# Nanobody mutations against a Cellulomonas STAS domain-containing protein

Target, the STAS domain-containing protein from Cellulomonas: MTTTLLDHRAAGCPPAEPLDAGDWLTATLRPTGALGREDAVRLADVLGPLSASASLVIVDLGAARIASRRVAAVLDDAGARLEHRGGGLICVNVDPDDRTHLTDAGGHAVVVDAPPSAGPDDLDDQD

Starting nanobody binder (VHH), numbered sequentially along the chain: QVQLAESGGGLVQAGGSLRLSCAASGRGYRILRLGWFRQAPGKERDFVAGIFVPNGGTYYADSVKGRFTITRDNYKNTLYLQMDSLKPEDTAVYYCKGIGLNLRNTEVYNVWGQGTLVTVSS

The predicted pose of the binder on its target:
């Protein structure tokens, strides 16, 4: 597994409480390749500290495939921990065949697609 | 780009109530989080309350739990902060903050409103 961490703020070891002041900490992960069981261990090692420090994690799966249910479970566990502290984890650019892995794991790794034409959560059509 | 506009601030006596509004507008972004921060004179901005938009989950700072309630109007894309049992220490400029995601390039956009003053007199 190869991944790129984009940190809009440092993803160090902040406290477990929701972040105060200024910018909510947001981290973006961009893993690559077919993510198997060994990649689940590496993802857990990255996501553990992030779920304790960031309030929002974005996982861009545009260059990746979910090849193990353990990967989906790791993402779901991190999402659940973030939601418990007032944040969340989203997955973007998810291959259509991989989406059921994420919903089957528990739905806490929330898939966000390109917005449809109208919706209250979507600003594309708010004009 | 996304814009946030707050309203509803004012002067109120301790024990009173106010409701703040934050209207979000703009194109090209999916709003992922909306929330309220406040800044008292000479102090840093502190988190007050927020919502994770995809699942509607809410979270509150300990200092406001039980007194403040955050809600969102799905059709107007407007976030509300109902503030009850106000105390003089709640006096601050209240700012709305949003986190948006550009789905074309996964770019994260942070936006602040201009703020609305809340003064709680004893």
């Amino acid at each position: 597994m190869t991944t790129t961490l984009l940190d809009h703020r440092a993803a160090g070891c902040p406290p477990a409480e929701p972040l105060d002041a200024g910018d909510w900490l947001t981290a973006t992960l961009r893993p690559t390749g077919a993510l198997g069981r060994e990649d689940a261990v590496r993802l857990a090692d990255v996501l553990g500290p992030l779920s304790a420090s960031a309030s929002l994690v974005i996982v861009d799966l545009g260059a990746a495939r979910i090849a193990s249910r353990r990967v989906a479970a790791v993402l779901d566990d991190a999402g659940a921990r973030l939601e418990h502290r007032g944040g969340g984890l989203i997955c973007v650019n998810v291959d259509p065949d991989d989406r059921t892995h994420l919903t089957d794991a528990g739905g806490h790794a929330v898939v966000v697609d390109a917005p449809p034409s109208a919706g209250p959560d979507d600003l594309d059509d708010q004009d | 780009q996304v814009q946030l506009a707050e309203s509803g601030g004012g002067l109120v006596q301790a024990g009173g109530s106010l409701r703040l509004s934050c209207a979000a507008s703009g194109r090209g972004y999916r709003i992922l989080r909306l929330g309220w921060f406040r800044q008292a004179p000479g102090k840093e901005r502190d988190f007050v309350a927020g919502i994770f938009v995809p699942n509607g989950g809410t979270y509150y700072a300990d200092s406001v739990k039980g007194r403040f309630t955050i809600t969102r109007d799905n059709y107007k894309n407007t976030l509300y902060l109902q503030m009850d049992s106000l105390k003089p220490e709640d006096t601050a400029v209240y700012y709305c903050k949003g986190i948006g995601l550009n789905l074309r390039n996964t770019e994260v956009y942070n936006v602040w409103g201009q703020g609305t003053l809340v003064t709680v007199s004893s």

All structures were predicted, and each effect was judged from computed interface scores rather than measured.

## Arginine 27 to histidine, arginine 30 to valine, tyrosine 59 to methionine

In the starting binder, the initial baseline, Arg27 grazed the target's C-terminal tail. Binder Arg30 lay against target Val112 and hydrogen-bonded to the Asp113 backbone, while Tyr59 contacted target Pro18 and Gly86. The mutant was inferior by the score. The binder shifted, Val30 kept only Val112, Met59 kept only Gly86, and His27 made no stable contact. The lost interactions probably contributed.

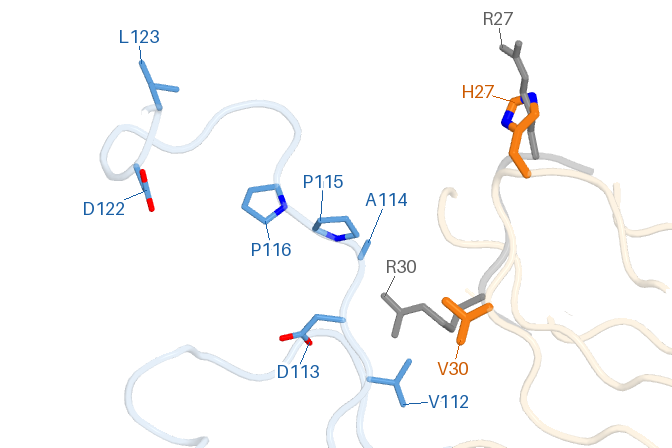
Arginine 30 to valine and arginine 27 to histidine (old side chains gray, new orange), with target Val112, Asp113 and Leu123 (blue). Throughout, dashed lines are the polar contacts of just the one model drawn; the description keeps to bonds found in a majority of the models.

## Arginine 33 to lysine, tyrosine 59 to leucine, asparagine 110 to leucine

Binder Arg33 rested on target Trp24 and hydrogen-bonded to Ser55 and the Gly86 backbone. Tyr59 touched target Pro18 and Gly86; Asn110 had no lasting partner. The score was essentially unchanged, and the baseline was kept. Lys33 lost the Gly86 bond and Leu59 lost Pro18, but binder Ile99 reached target Leu56, perhaps compensating.

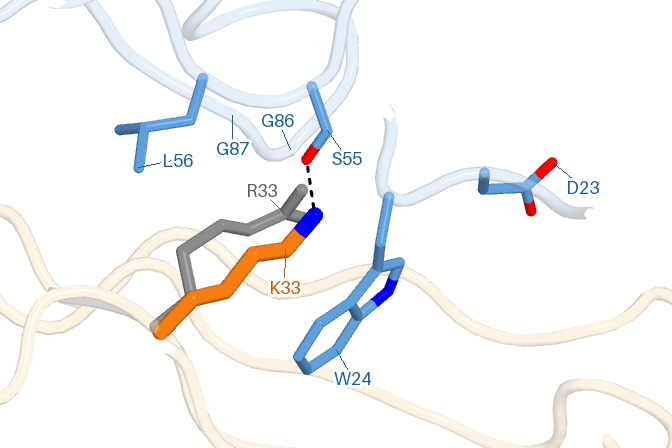
Arginine 33 to lysine, with target Trp24, Ser55 and Gly86.

## Leucine 101 to isoleucine

Leu101, in the binder's CDR3, only brushed target Ile58, Ile90 and Val92. The isoleucine mutant was superior by the score and became the baseline. Ile101 packed against Ile58, suggesting that its branching fitted this hydrophobic strand surface better. Elsewhere, binder Asn77 gained target Leu123, while Val108 lost target Thr26.

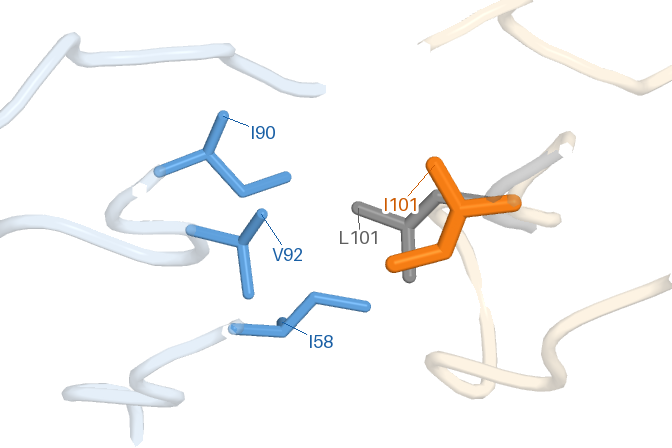
Leucine 101 to isoleucine, with target Ile58, Ile90 and Val92.

## Glycine 28 to alanine

Gly28, in CDR1, had no persistent target contact in this baseline. The mutant scored about the same and was not retained. Ala28 skimmed target Asp122 and Asp124, and binder Ala24 met target Leu123. The added methyl group was probably too peripheral to matter.

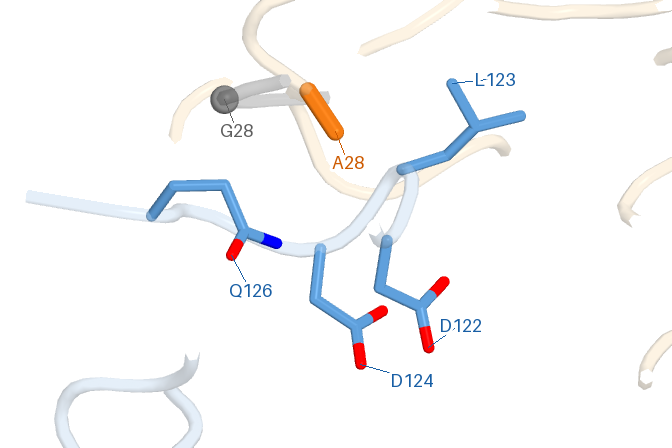
Glycine 28 to alanine, with target Asp122, Leu123 and Asp124.

## Phenylalanine 52 to tyrosine, proline 54 to serine, isoleucine 99 to leucine

In CDR2, Phe52 covered target Leu56, Gly87, Gly88 and Ile90, and Pro54 met target Val110 and Val112. Binder Ile99 contacted target Trp24 and Leu56. By the score, this mutant was far inferior. It could not be placed reliably on the target, leaving no contacts to interpret. Adding hydroxyl groups against a largely nonpolar surface was one possible cause.

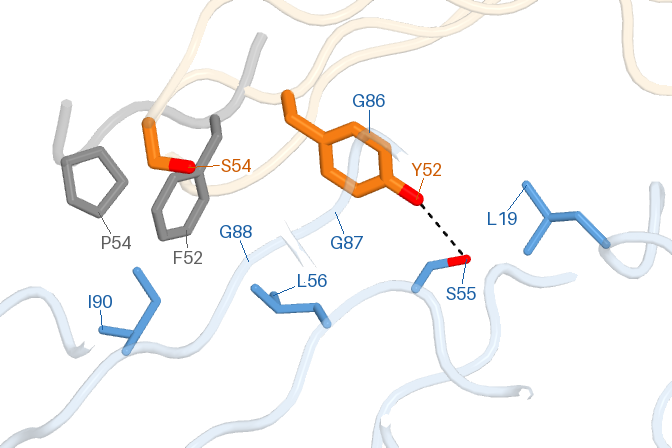
Phenylalanine 52 to tyrosine and proline 54 to serine, with target Leu56, Gly87 and Ile90.

## Arginine 33 to leucine, glycine 57 to asparagine, isoleucine 99 to valine

Binder Arg33 and Ile99 both touched target Trp24. The former also bonded to target Ser55 and Gly86, the latter reached Leu56, and binder Gly57 had no stable partner. The mutant proved superior by the score, and all three mutations were carried forward. In a shifted pose, Leu33 lay against Trp24 and Ser55, Val99 retained Trp24, and Asn57 hydrogen-bonded to target Glu83. Nonpolar packing around the indole and the new bond may both have helped.

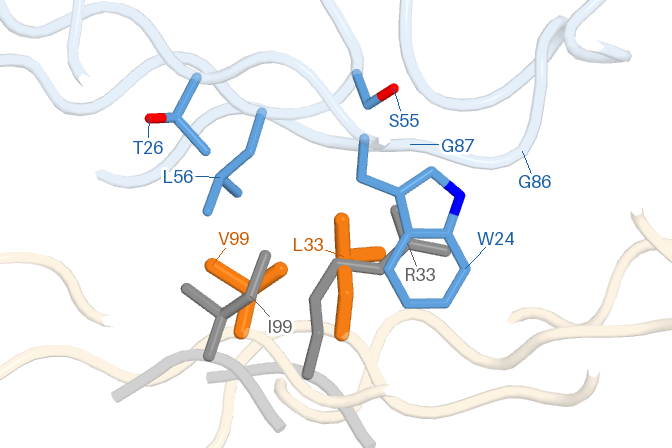
Arginine 33 to leucine and isoleucine 99 to valine, with target Trp24, Ser55 and Leu56.

## Leucine 33 to tyrosine, asparagine 57 to arginine, lysine 97 to asparagine, valine 108 to threonine

Binder Leu33 and Lys97 contacted target Trp24, Asn57 bonded to target Glu83, and Val108 again touched target Thr26. The combination was markedly inferior by the score. Thr108 hydrogen-bonded to target His8, but Arg57 merely rested against Glu83. The binder moved: Tyr33 kept Trp24, Asn97 scarcely reached it, and framework Phe37 and Phe47 lost it. Disrupted packing around this tryptophan was the likely cost.

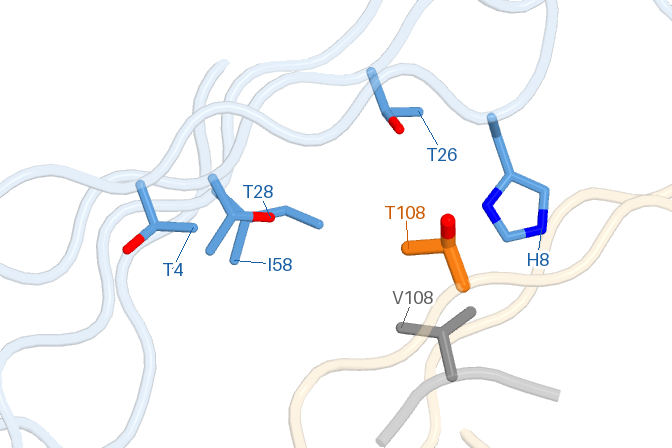
Valine 108 to threonine, with target His8, Thr26 and Ile58.

## Leucine 103 to threonine, arginine 104 to asparagine, asparagine 110 to phenylalanine

In CDR3, Leu103 lay along target Val112, Asp113 and Ala114, Arg104 had no steady partner, and Asn110 grazed target Met1 and Trp24. The score rated the mutant inferior. Phe110 reached target Thr26 and binder Asn105 engaged target Val92 and Asn93, but Thr103 only brushed target Asp127. Losing the leucine's packing, and binder Thr106's bond to target Arg30, apparently outweighed the gains.

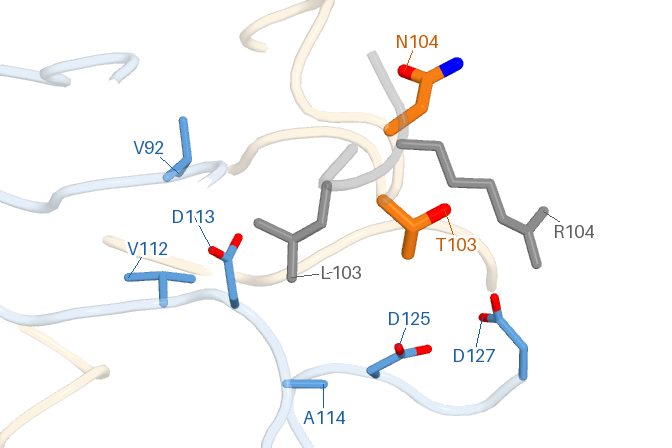
Leucine 103 to threonine and arginine 104 to asparagine, with target Val112, Ala114 and Asp127.

## Glycine 26 to glutamine, arginine 30 to glutamate, lysine 97 to isoleucine, valine 108 to tyrosine

Binder Gly26 skimmed the target's tail, and Arg30 engaged target Val112 and Asp113. Lys97 and Val108 touched target Trp24 and Thr26, respectively. This mutant was far inferior by the score. With the binder displaced, Ile97 kept Trp24 and Tyr108 spanned target Leu6, Thr26 and Ile58, but Gln26 and Glu30 held no stable contacts. Glutamate may have been repelled by the acidic C-terminal region.

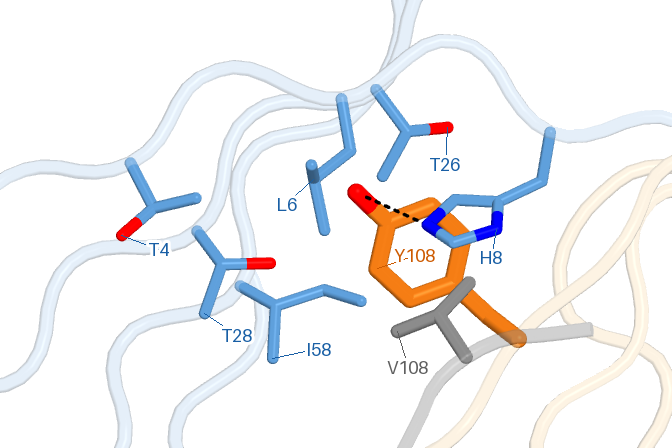
Valine 108 to tyrosine, with target Leu6, Thr26 and Ile58.

## Glycine 26 to phenylalanine, arginine 27 to asparagine, phenylalanine 52 to threonine

Binder Gly26 and Arg27 lightly touched the target's tail, whereas Phe52 covered target Gly87, Gly88 and Ile90. The result was inferior by the score. The pose shifted, and Phe26 and Asn27 only grazed target Asp125. Thr52 hydrogen-bonded to the Gly87 backbone, probably a poor exchange for the ring's broad packing.

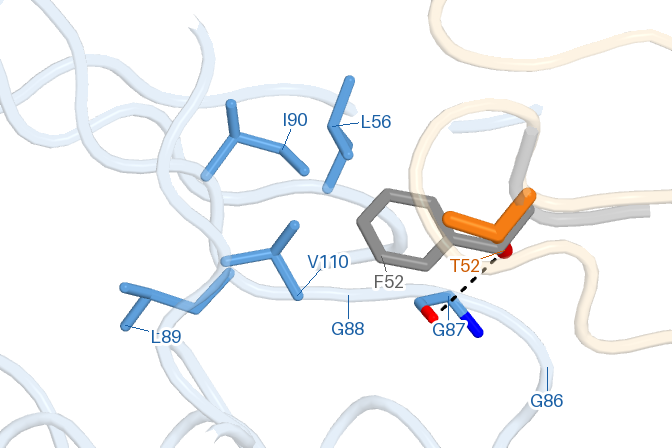
Phenylalanine 52 to threonine, with target Gly87, Gly88 and Ile90.

## Leucine 33 to aspartate

Leu33, in CDR1, sat against target Trp24 and Ser55. Aspartate alone made the design far inferior by the score. No dependable pose emerged, so contacts offered no explanation, but burying a carboxylate beside the indole would be expected to carry a heavy desolvation cost.

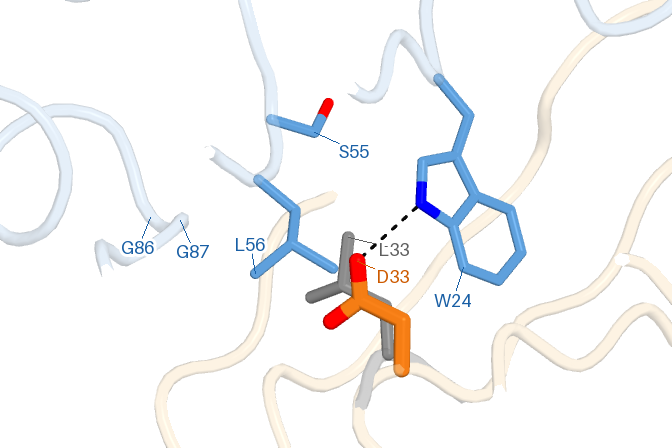
Leucine 33 to aspartate, with target Trp24 and Ser55.

## Phenylalanine 52 to tryptophan, asparagine 55 to arginine, threonine 106 to asparagine, asparagine 110 to aspartate

Binder Phe52 lay over target Gly87, Gly88 and Ile90. Asn55 and Thr106 hydrogen-bonded to target Glu83 and Arg30, respectively, and Asn110 brushed target Met1 and Trp24. Superior by the score, this mutant became the baseline.

Trp52 extended the ring's coverage to target Leu56, Glu83 and Leu89, and hydrogen-bonded to Glu83. Arg55 formed a salt bridge with Glu83, bonded to target His108 and touched target Val110. Asn106 met target Val92 and bonded to Asn93. The larger ring and complementary charge plausibly offset Asp110's proximity to the like-charged target Asp23 and some lost packing, including Ile101 against target Ile58. No mutation's contribution was isolated.

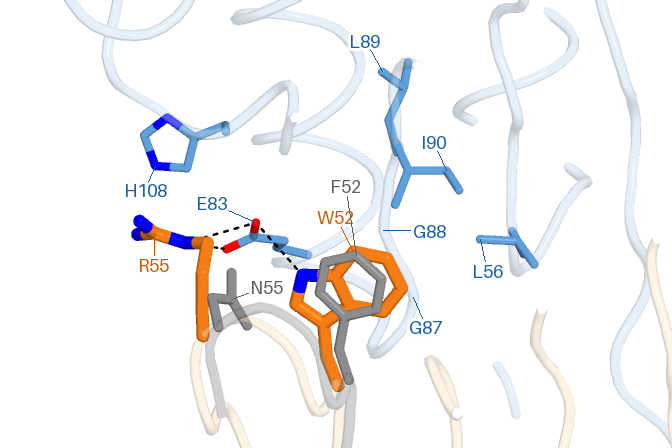
Phenylalanine 52 to tryptophan and asparagine 55 to arginine, with target Glu83, Ile90 and His108.

## Glycine 26 to alanine, leucine 34 to glycine, glycine 50 to tyrosine, tyrosine 59 to phenylalanine

Binder Gly26 grazed target Leu123, Leu34 and Gly50 grazed target Trp24, and Tyr59 contacted target Leu19, Arg85 and Gly86. By the score, the mutant was inferior. Tyr50 reached target Pro18, Leu19 and Trp24 and bonded to the Gly86 backbone, while Phe59 met Pro18 and Gly86. However, the binder shifted, and its Val2 and Ile31 lost Leu123. The added bulk may have displaced it, or Gly34 may have loosened its core.

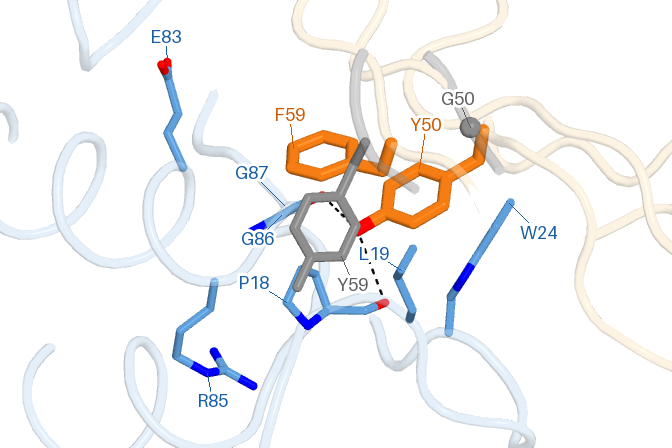
Tyrosine 59 to phenylalanine and glycine 50 to tyrosine, with target Pro18, Trp24 and Gly86.

## Leucine 33 to lysine

Binder Leu33 still rested against target Trp24 and Ser55. Lysine was inferior by the score. It kept Trp24 and hydrogen-bonded to Ser55 and the target Gly86 backbone, but the pose moved: binder Val2 and Ile31 lost target Leu123, and Phe37 lost target Asp23. The new bonds apparently did not repay those losses and the cost of burying a charge.

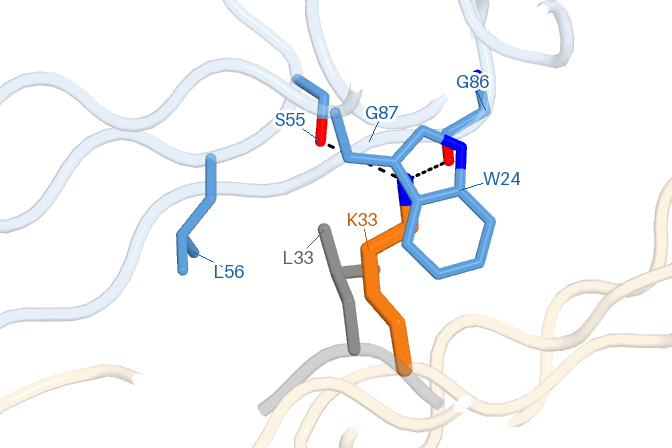
Leucine 33 to lysine, with target Trp24, Ser55 and Gly86.

## Arginine 30 to threonine, leucine 33 to methionine, tryptophan 52 to isoleucine

Binder Arg30 touched target Val112, Leu33 met target Trp24 and Ser55, and Trp52 spanned target Leu56, Glu83 and Gly87 through Ile90. The score placed this mutant as far inferior. The binder adopted a different pose, with Thr30 scarcely reaching Val112, Met33 on Trp24 and Leu56, and Ile52 on only Leu56 and Gly87. Removal of the indole was a likely contributor.

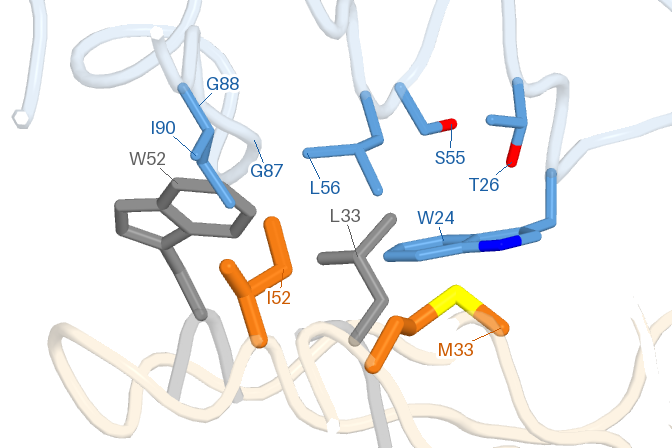
Tryptophan 52 to isoleucine and leucine 33 to methionine, with target Trp24, Leu56 and Gly87.

## Glycine 28 to valine, glycine 35 to leucine, arginine 55 to lysine, asparagine 106 to serine

Binder Gly28 and Gly35 brushed target Asp121 and Trp24, respectively. Arg55 engaged target Glu83, His108 and Val110, and Asn106 engaged target Val92 and Asn93. The mutant was greatly inferior by the score. Leu35 packed against Trp24 and Lys55 preserved the salt bridge, but the His108 and Asn93 bonds disappeared, and the shifted binder lost packing against target Leu123. Those losses, or crowding where the glycines had been, could have been responsible.

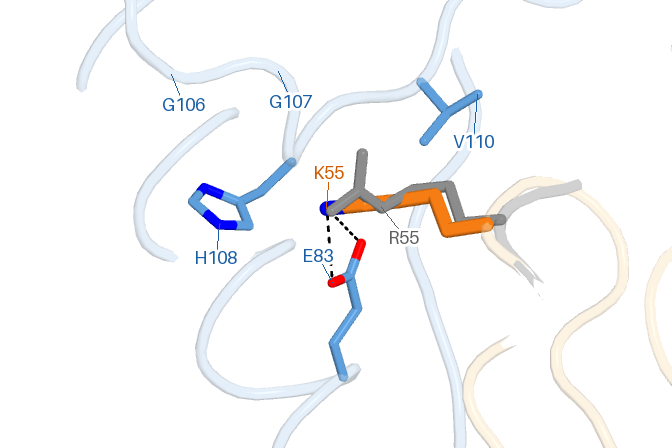
Arginine 55 to lysine, with target Glu83, His108 and Val110.

## Glycine 26 to glutamine, leucine 32 to proline, leucine 33 to arginine, arginine 55 to isoleucine

Binder Gly26 skimmed target Leu123, Leu32 contacted target Leu56 and Ile90, Leu33 met target Trp24 and Ser55, and Arg55 paired with target Glu83. Together, the mutations were far inferior by the score. Arg33 recovered its original hydrogen bonds, but the pose shifted, Gln26 had no stable partner, Pro32 lost Leu56, and Ile55 hardly reached Glu83. The missing salt bridge and reduced packing probably both mattered.

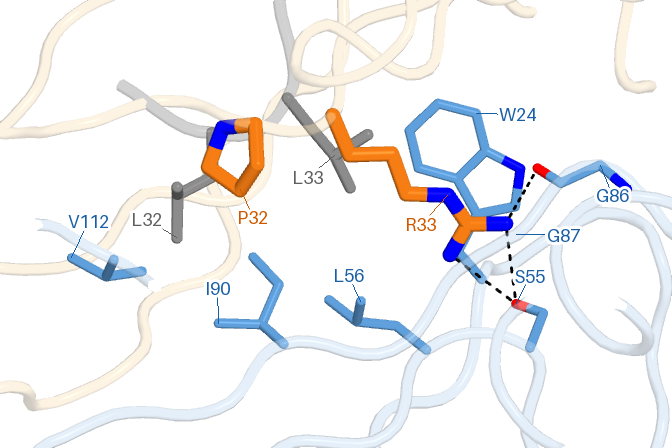
Leucine 33 to arginine and leucine 32 to proline, with target Trp24, Leu56 and Ile90.

## Arginine 30 to methionine, leucine 32 to tyrosine, proline 54 to arginine

Binder Arg30 lay against target Val112, Leu32 against target Leu56 and Ile90, and Pro54 against target Val110. This mutant was inferior by the score. Met30 made no lasting contact, Tyr32 exchanged Leu56 for Val112, and Arg54 kept Val110. Binder Trp52 lost target Leu89 and Asn57 lost its bond to target Glu83, suggesting that the larger side chains disturbed CDR2.

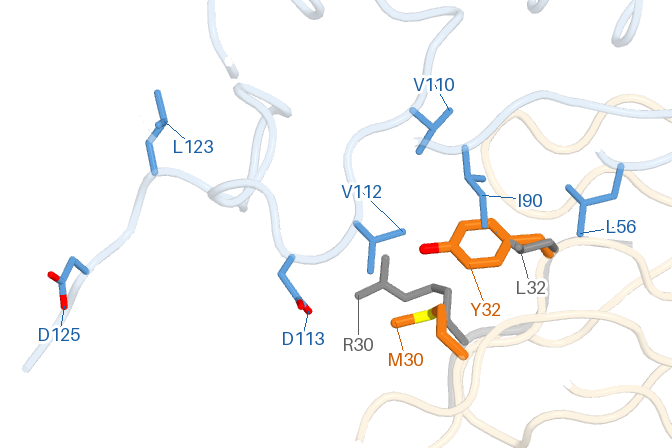
Leucine 32 to tyrosine and arginine 30 to methionine, with target Leu56, Ile90 and Val112.

## Final design and predicted preferences

The best design carried Leu33, Trp52, Arg55, Asn57, Val99, Ile101, Asn106 and Asp110, and was far superior to the start by the score.

Final sequence: QVQLAESGGGLVQAGGSLRLSCAASGRGYRILLLGWFRQAPGKERDFVAGIWVPRGNTYYADSVKGRFTITRDNYKNTLYLQMDSLKPEDTAVYYCKGVGINLRNNEVYDVWGQGTLVTVSS

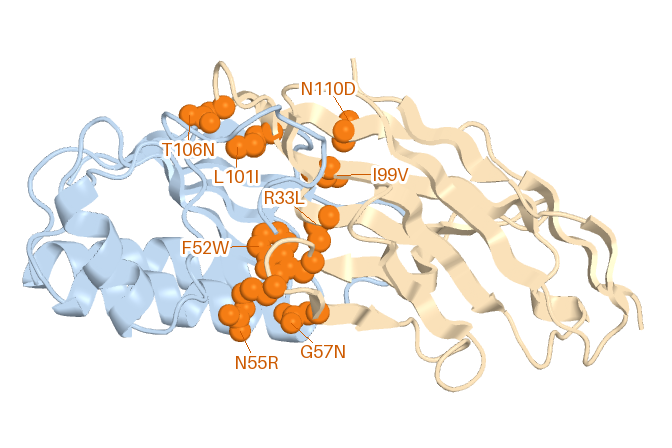
The final complex, with the target pale blue, the binder pale orange and side chains differing from the start as orange spheres.

The predictions favored nonpolar packing around target Trp24, supplied by binder Leu33, Phe37, Phe47, Val99 and the side chain of Lys97, which also paired with target Asp23. They favored a large aromatic at binder position 52 over target Gly87 through Ile90, with aliphatic Leu32 and Ile101 also against Ile90. Polar groups suited specific partners: binder Arg55 and Asn57 at target Glu83, and Asn106 at target Asn93, although these were introduced only in combinations. Binder Val2, Ile31 and Asn77 held target Leu123 in the tail.

The predictions disfavored replacing binder Leu33 with a charged residue, especially aspartate. Combined mutants also argued, less directly, against shrinking position 52, losing Arg30 or Arg55, and adding bulk at Gly35 or Gly50. New hydrogen bonds did not rescue mutants that gave up packing against target Trp24 or Leu123.